Minibinder substitutions against a bacterial glutamyl-tRNA amidotransferase

The target was a bacterial glutamyl-tRNA amidotransferase.

Target sequence: MIAKTLQTKIGEAMKAHDETRTSTLRLLLSAFNYEQINKQHDLTEEEELAVIRREAKKRKEAVEMYKGAGADDRAAKEEAELAILQEYLPPEMGEEELAKIIDEAFTQIKPAGLSDMGKVVGFVKGKAPNADGGKIAEIVKGKLS

Starting binder sequence: MSEEERLELAMILERGLIYRALRELKKAGIRDPRGVLDADAFVEKAVRRAKEGEEIDEEQLPEVVVEEDRERLRRLLAQ

A model of the two together, with the target as the first chain:
Amino acid sequence: MIAKTLQTKIGEAMKAHDETRTSTLRLLLSAFNYEQINKQHDLTEEEELAVIRREAKKRKEAVEMYKGAGADDRAAKEEAELAILQEYLPPEMGEEELAKIIDEAFTQIKPAGLSDMGKVVGFVKGKAPNADGGKIAEIVKGKLS
Amino acid sequence: MSEEERLELAMILERGLIYRALRELKKAGIRDPRGVLDADAFVEKAVRRAKEGEEIDEEQLPEVVVEEDRERLRRLLAQ
């Protein structure tokens, strides 16, 4: 469980005087705690990864907004936090591996056209939760046309 | 509540308010630099006041800060 290791990692970051890592991991732990309260049970590893992805998405969006506003120092802070969160995410899936999962989805769902795209994307995200939904949709759309 | 705990809660609130405000600006299609900077400046003030034990003036909150985040701020500052 990632949440169990976070307290140890926070302590290590504090000893190393890594202020950015310390604050980032404390924010992640808080996000786990809030999600656990909302779900009323301990988080599974898959649920923990979903929280980490959600927290990472917040930083990605903040980077875009701050850069658009010319607030580069704030964008750099968000980028540093994003990099720390990404250490806890699985490596991005390779294109060949993603294609195999998409092919499996087509075999099981047998989509008739673009109206079935949601079913295919949902199947793929269930098997590859770390995959970019936009990338999945683009590939699937190409296969259905 | 200890001073350390209060500072940690203020840090958590700061980040939540910023991301919420930026998301609401994005939903509204507002990419105006002033809106982004105003939200950031408000949150910076709120965190500074929380660290100093001051009350937060809710009338100074930017319009993009939704009621849910305002309630969360009140709870953290009341502890």

Nothing was measured at the bench; all structures and effects on binding were predicted by a model.

The P33K, V36M, R72L variant's affinity was estimated to be lower than that of the starting design. Binder positions 33 and 36 lay in helix 2, and position 72 in helix 3. Neither binder could be placed reliably on the target, so contacts offered no explanation. The starting sequence remained the working design, the base for further substitutions.

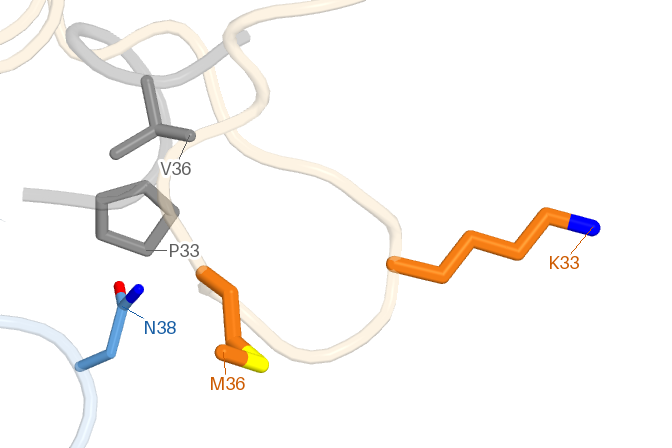
V36M and P33K near target Asn38, with the old binder laid onto the new pose, old side chains in gray, new ones in orange and the target residue in blue. These views use one predicted model apiece and draw its polar contacts as dashes; the discussion ignores those that don't recur across predictions.

The D38E, R75F variant was predicted to be a better binder and became the working design. It adopted a defined position on the target, although neither binder Glu38 (helix 2) nor Phe75 (helix 3) made a lasting contact. The benefit may have been indirect, and could not be assigned to either substitution.

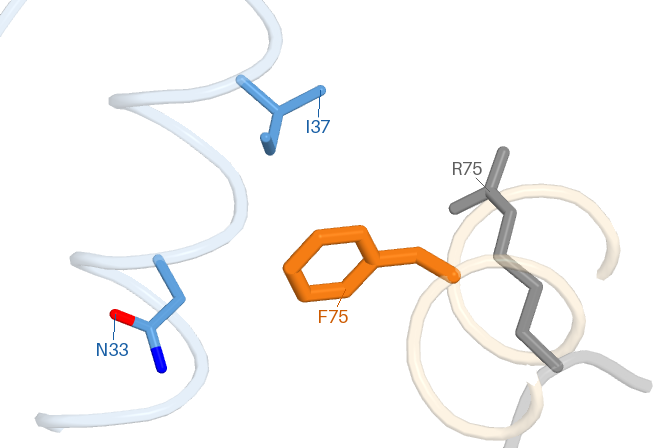
R75F near target Asn33 and Ile37, with the old binder laid onto the new pose.

The charge reversal E4R, in binder helix 1, weakened predicted binding. Neither glutamate nor arginine engaged the target consistently, leaving the loss unexplained by contacts.

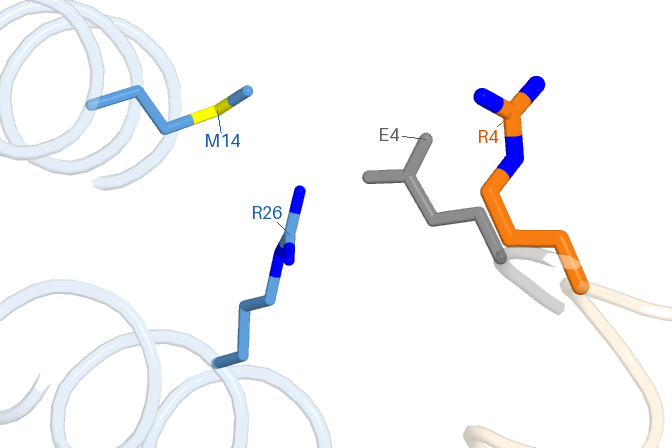
E4R with target Met14 and Arg26.

Given M11W and L37Y, modelled binding dropped. Binder Met11 in helix 1 had rested against target Ser23 and Leu27, and binder Leu37 in helix 2 against target Tyr66 and Arg74. The variant had no dependable placement. Either larger aromatic side chain might have crowded its site.

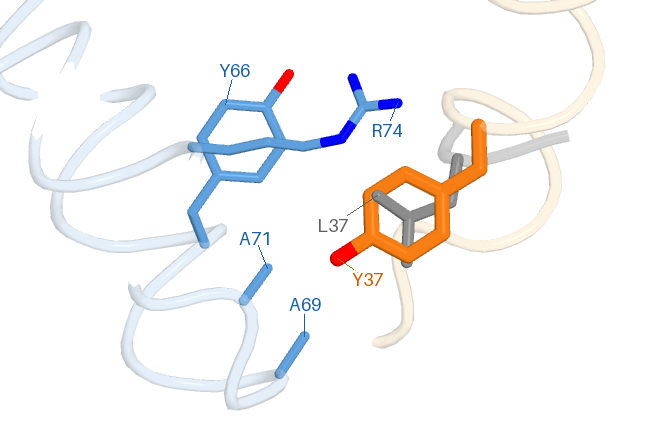
L37Y with target Tyr66, Ala69, Ala71 and Arg74.

The R15Y variant's affinity was estimated to be far lower than that of the working design. Binder Arg15, in helix 1, had lain against target Leu27 and formed salt bridges with Glu78 and Glu81, despite the nearby positive charges of target Arg59 and Lys77. With tyrosine, the binding mode became uncertain, probably because a neutral ring could not replace the pairing with these glutamates.

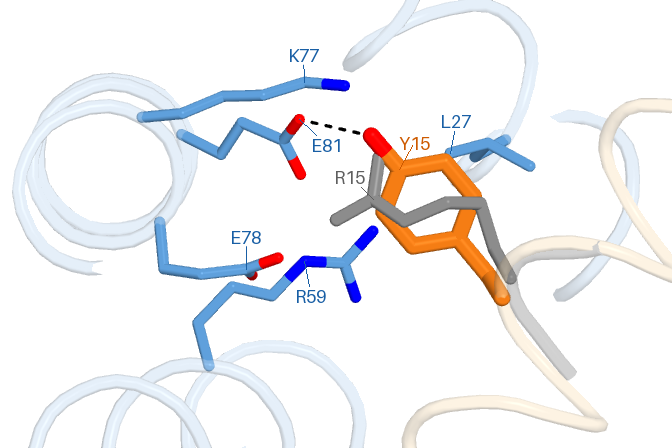
R15Y with target Leu27, Arg59, Lys77, Glu78 and Glu81.

The Y19R, I30Y variant was predicted to be a far worse binder. Binder Tyr19, in helix 1, had nestled among target Lys58, Arg59, Ala62 and Glu78, hydrogen bonding to Arg59 and Glu78. Binder Ile30, in a loop, had only grazed target Met65. No reliable complex emerged for the variant. Losing the ring and adding positive charge beside basic residues was a plausible cause, though I30Y may have contributed.

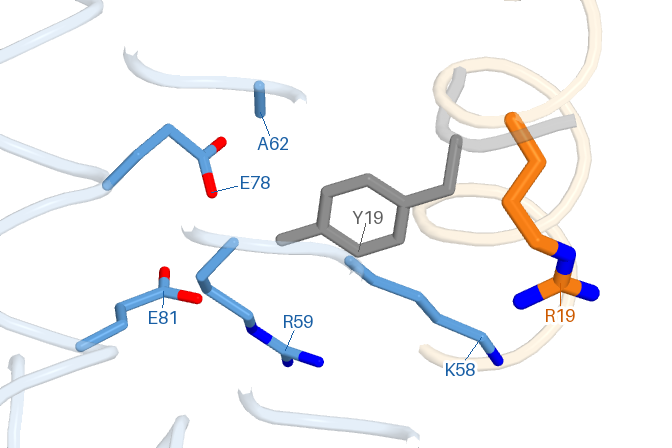
Y19R with target Lys58, Arg59, Ala62 and Glu78.

In binder helix 1, I12L, Y19N and R23S together weakened predicted binding. Binder Ile12 had packed against target Ser30, and binder Arg23 had brushed target Lys58; the new contacts could not be resolved. Asparagine retained hydrogen-bonding groups but was probably too short to fill Tyr19's place, although its effect was not isolated.

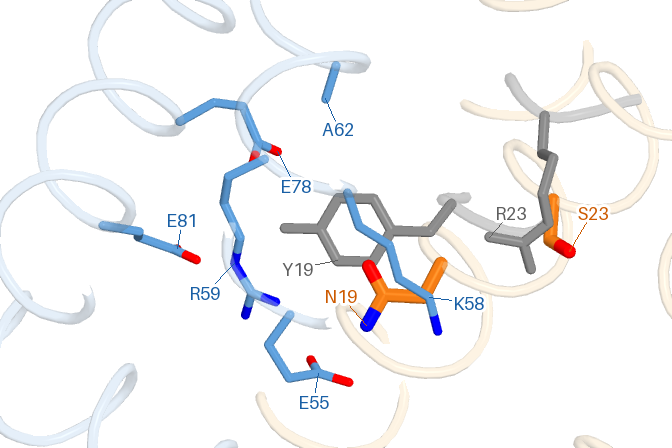
Y19N and R23S with target Glu55, Lys58, Arg59, Ala62 and Glu78.

With Y19F and K26Q, both in helix 1, computed binding dropped. Phenylalanine kept the ring of binder Tyr19 but lacked its hydrogen-bonding hydroxyl. Glutamine removed the charge that had paired binder Lys26 with target Glu61 and Glu64. The variant could not be positioned with confidence, and either loss could have been responsible.

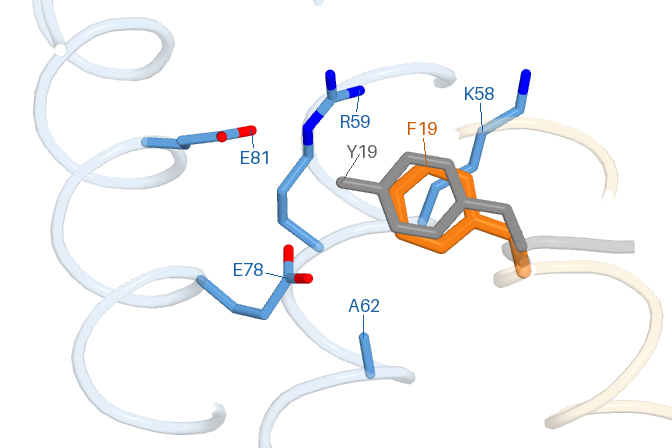
Y19F with target Lys58, Arg59, Ala62 and Glu78.

The I18L, L22F, K26M variant's affinity was estimated to be close to that of the working design, and these helix 1 substitutions were not kept. Binder position 18 still skimmed target Tyr66 and now also Glu78. Binder Phe22 covered target Ala62, Met65 and Tyr66, as leucine had. Binder Met26 exchanged the lysine's salt bridges for packing against target Glu61 and Met65, and binder Leu25 also reached Met65. Added nonpolar contact may have offset the lost charge pairing.

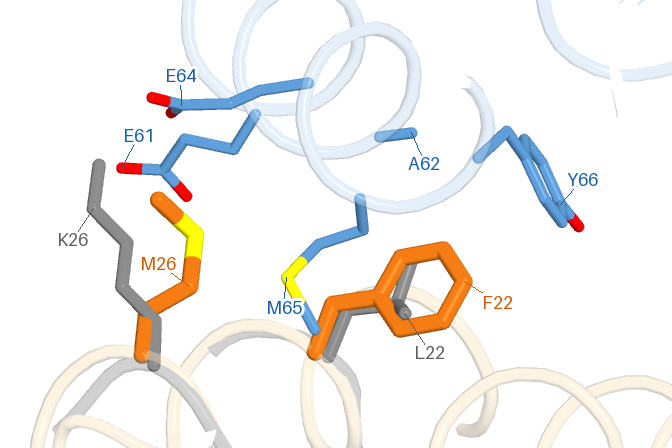
L22F and K26M with target Glu61, Ala62, Glu64, Met65 and Tyr66.

The I12L, R72Y variant was modelled as a worse binder. Binder Ile12 had met target Ser30, whereas binder Arg72 in helix 3 had no regular partner on the target; the variant's placement was unclear. Leucine, which branches farther from the backbone than isoleucine, may have fitted less well. However, both positions had also been changed in earlier losing variants, and neither on its own.

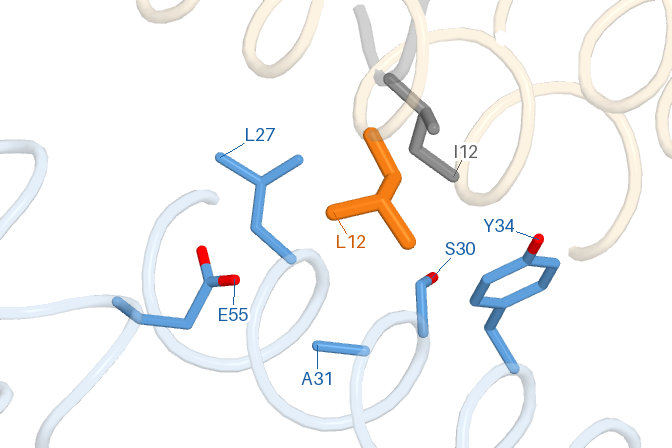
I12L with target Leu27, Ser30, Ala31 and Tyr34.

D40V, in binder helix 2, greatly strengthened predicted binding and was carried forward. Binder Asp40 had packed against target Arg74 and formed a salt bridge with it, whereas valine lay against target Tyr66. A compact nonpolar side chain probably suited that aromatic surface, and would cost less to remove from water than a carboxylate. Contacts also shifted elsewhere: binder Lys26 and Arg31 gained packing against target Met65, and Arg31 paired with target Glu64. The salt bridges from binder Arg15 to target Glu78 and from binder Lys26 to target Glu61 were lost.

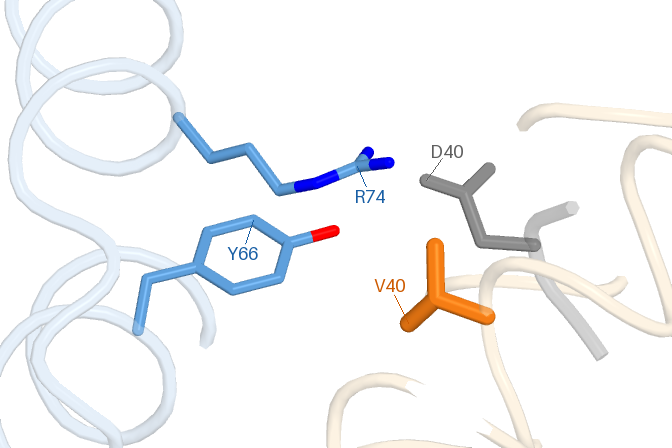
D40V with target Tyr66 and Arg74.

Given I12V, G35A and V65I, predicted binding rose, and all three entered the working design. Binder Val12 kept the contact with target Ser30 using a smaller side chain, still branched next to the backbone. Binder positions 35 (helix 2) and 65 (a loop) had no persistent target contact before or after. Alanine may have steadied the helix relative to glycine, but the contributions could not be separated.

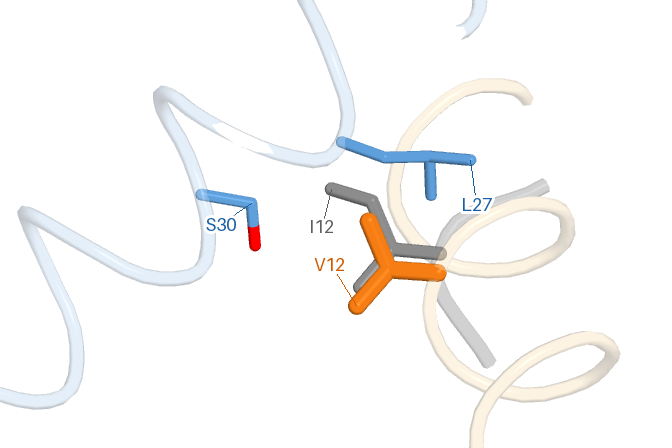
I12V with target Leu27 and Ser30.

The E4F, E8S variant's affinity was estimated to be lower than that of the working design. In helix 1, binder position 4 touched target Arg26 only lightly with either side chain. Binder Glu8 had formed a salt bridge with that arginine, while serine made no lasting contact. The lost bridge was a likely cause, although the earlier E4R result suggested that removing Glu4 could also matter.

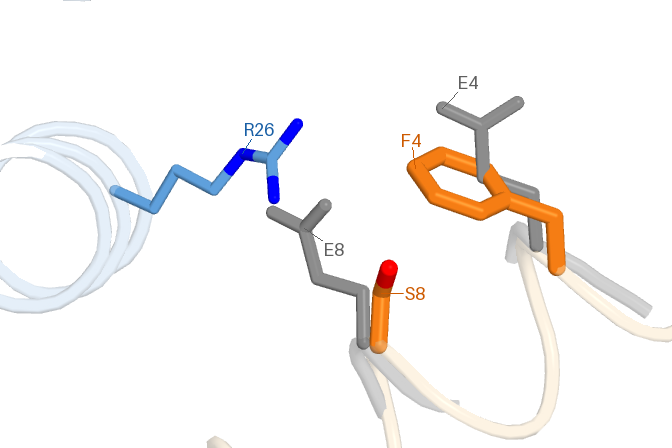
E4F and E8S with target Arg26.

The L61Y variant was predicted to be about as good a binder as the working design and was not adopted. This binder loop position had no stable contact with the target as either leucine or tyrosine.

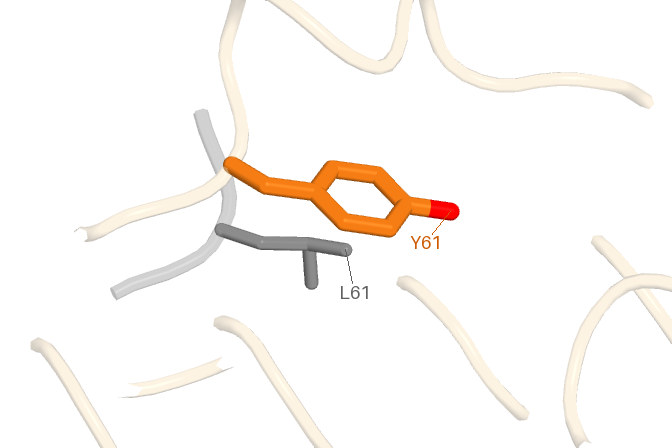
L61Y, with no target residue near enough to draw.

D32T, in a binder loop, left predicted binding essentially as it was. Neither side chain engaged the target steadily. Binder Val36 gained packing against target Tyr66 without evident benefit, and the working design kept Asp32.

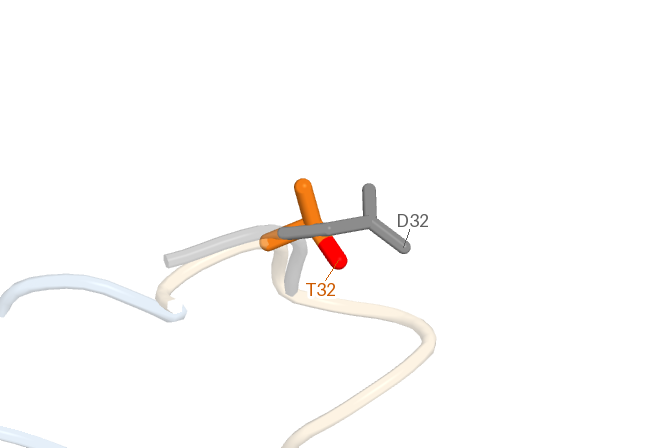
D32T, with no target residue close enough to be shown.

With K26A, modelled binding stayed level, and the substitution was not retained. Binder Ala26 lost the lysine's salt bridge to target Glu64 but still contacted target Met65. As with the variant containing K26M, the charge appeared dispensable. This pointed to Y19F as the likelier liability in the Y19F, K26Q pair, although the working design had since changed.

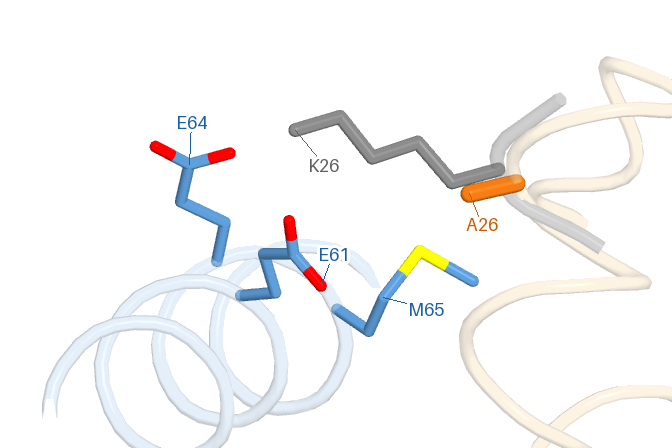
K26A with target Glu61, Glu64 and Met65.

The R15V variant's affinity was estimated to be far lower than that of the working design. Binder Val15 still packed against target Leu27 and removed the like-charge approach to Arg59, but lost the salt bridge to target Glu81. Binder Val12 also lost contact with target Ser30. Together with R15Y, this suggested that packing alone could not replace arginine's charge and reach.

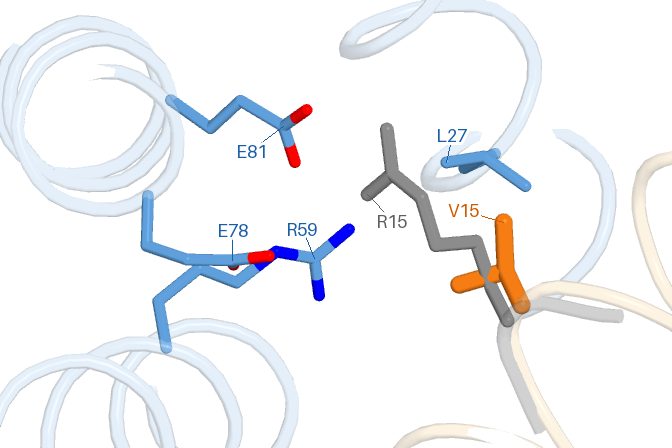
R15V with target Leu27, Arg59, Glu78 and Glu81.

The best design overall carried I12V, G35A, D38E, D40V, V65I and R75F. It was predicted to bind far better than the starting design, with a confidently modelled interface.

Final binder sequence: MSEEERLELAMVLERGLIYRALRELKKAGIRDPRAVLEAVAFVEKAVRRAKEGEEIDEEQLPEVIVEEDRERLRFLLAQ

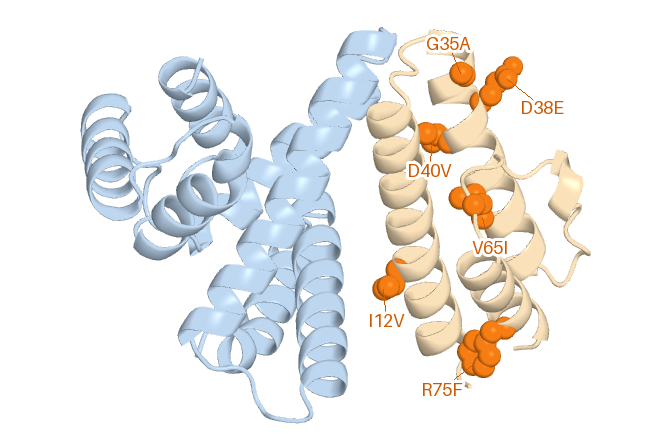
The final complex, with the target in pale blue, the binder in pale orange and side chains that differ from the start as orange spheres.

Against this largely helical site, the predictions favored a binder whose helix 1 combined charge pairing with close packing. The clearest requirement was binder Arg15, reaching past target Leu27 to Glu81. Binder Tyr19, with its ring and hydrogen bonds to target Arg59 and Glu78, and binder Glu8, opposite target Arg26, also appeared important, though neither was changed alone. Nonpolar binder residues supplied packing: Met11 against target Ser23 and Leu27, Val12 against target Ser30, and Leu22 against target Ala62, Met65 and Tyr66.

In helix 2, the predictions strongly favored valine over aspartate at binder position 40, beside target Tyr66. Binder Pro33, Val36 and Leu37 gathered around target Ala69, and binder Glu44 paired with target Arg74. Binder Arg23 and Lys26, in helix 1, paired with target Glu61 and Glu64 respectively, but position 26 tolerated nonpolar replacements. The predictions weighed most clearly against an uncharged residue at binder position 15, and also against arginine at position 4. More tentatively, they disfavored replacing Tyr19 or Glu8, leucine at position 12, and bulky aromatics at positions 11 and 37 together.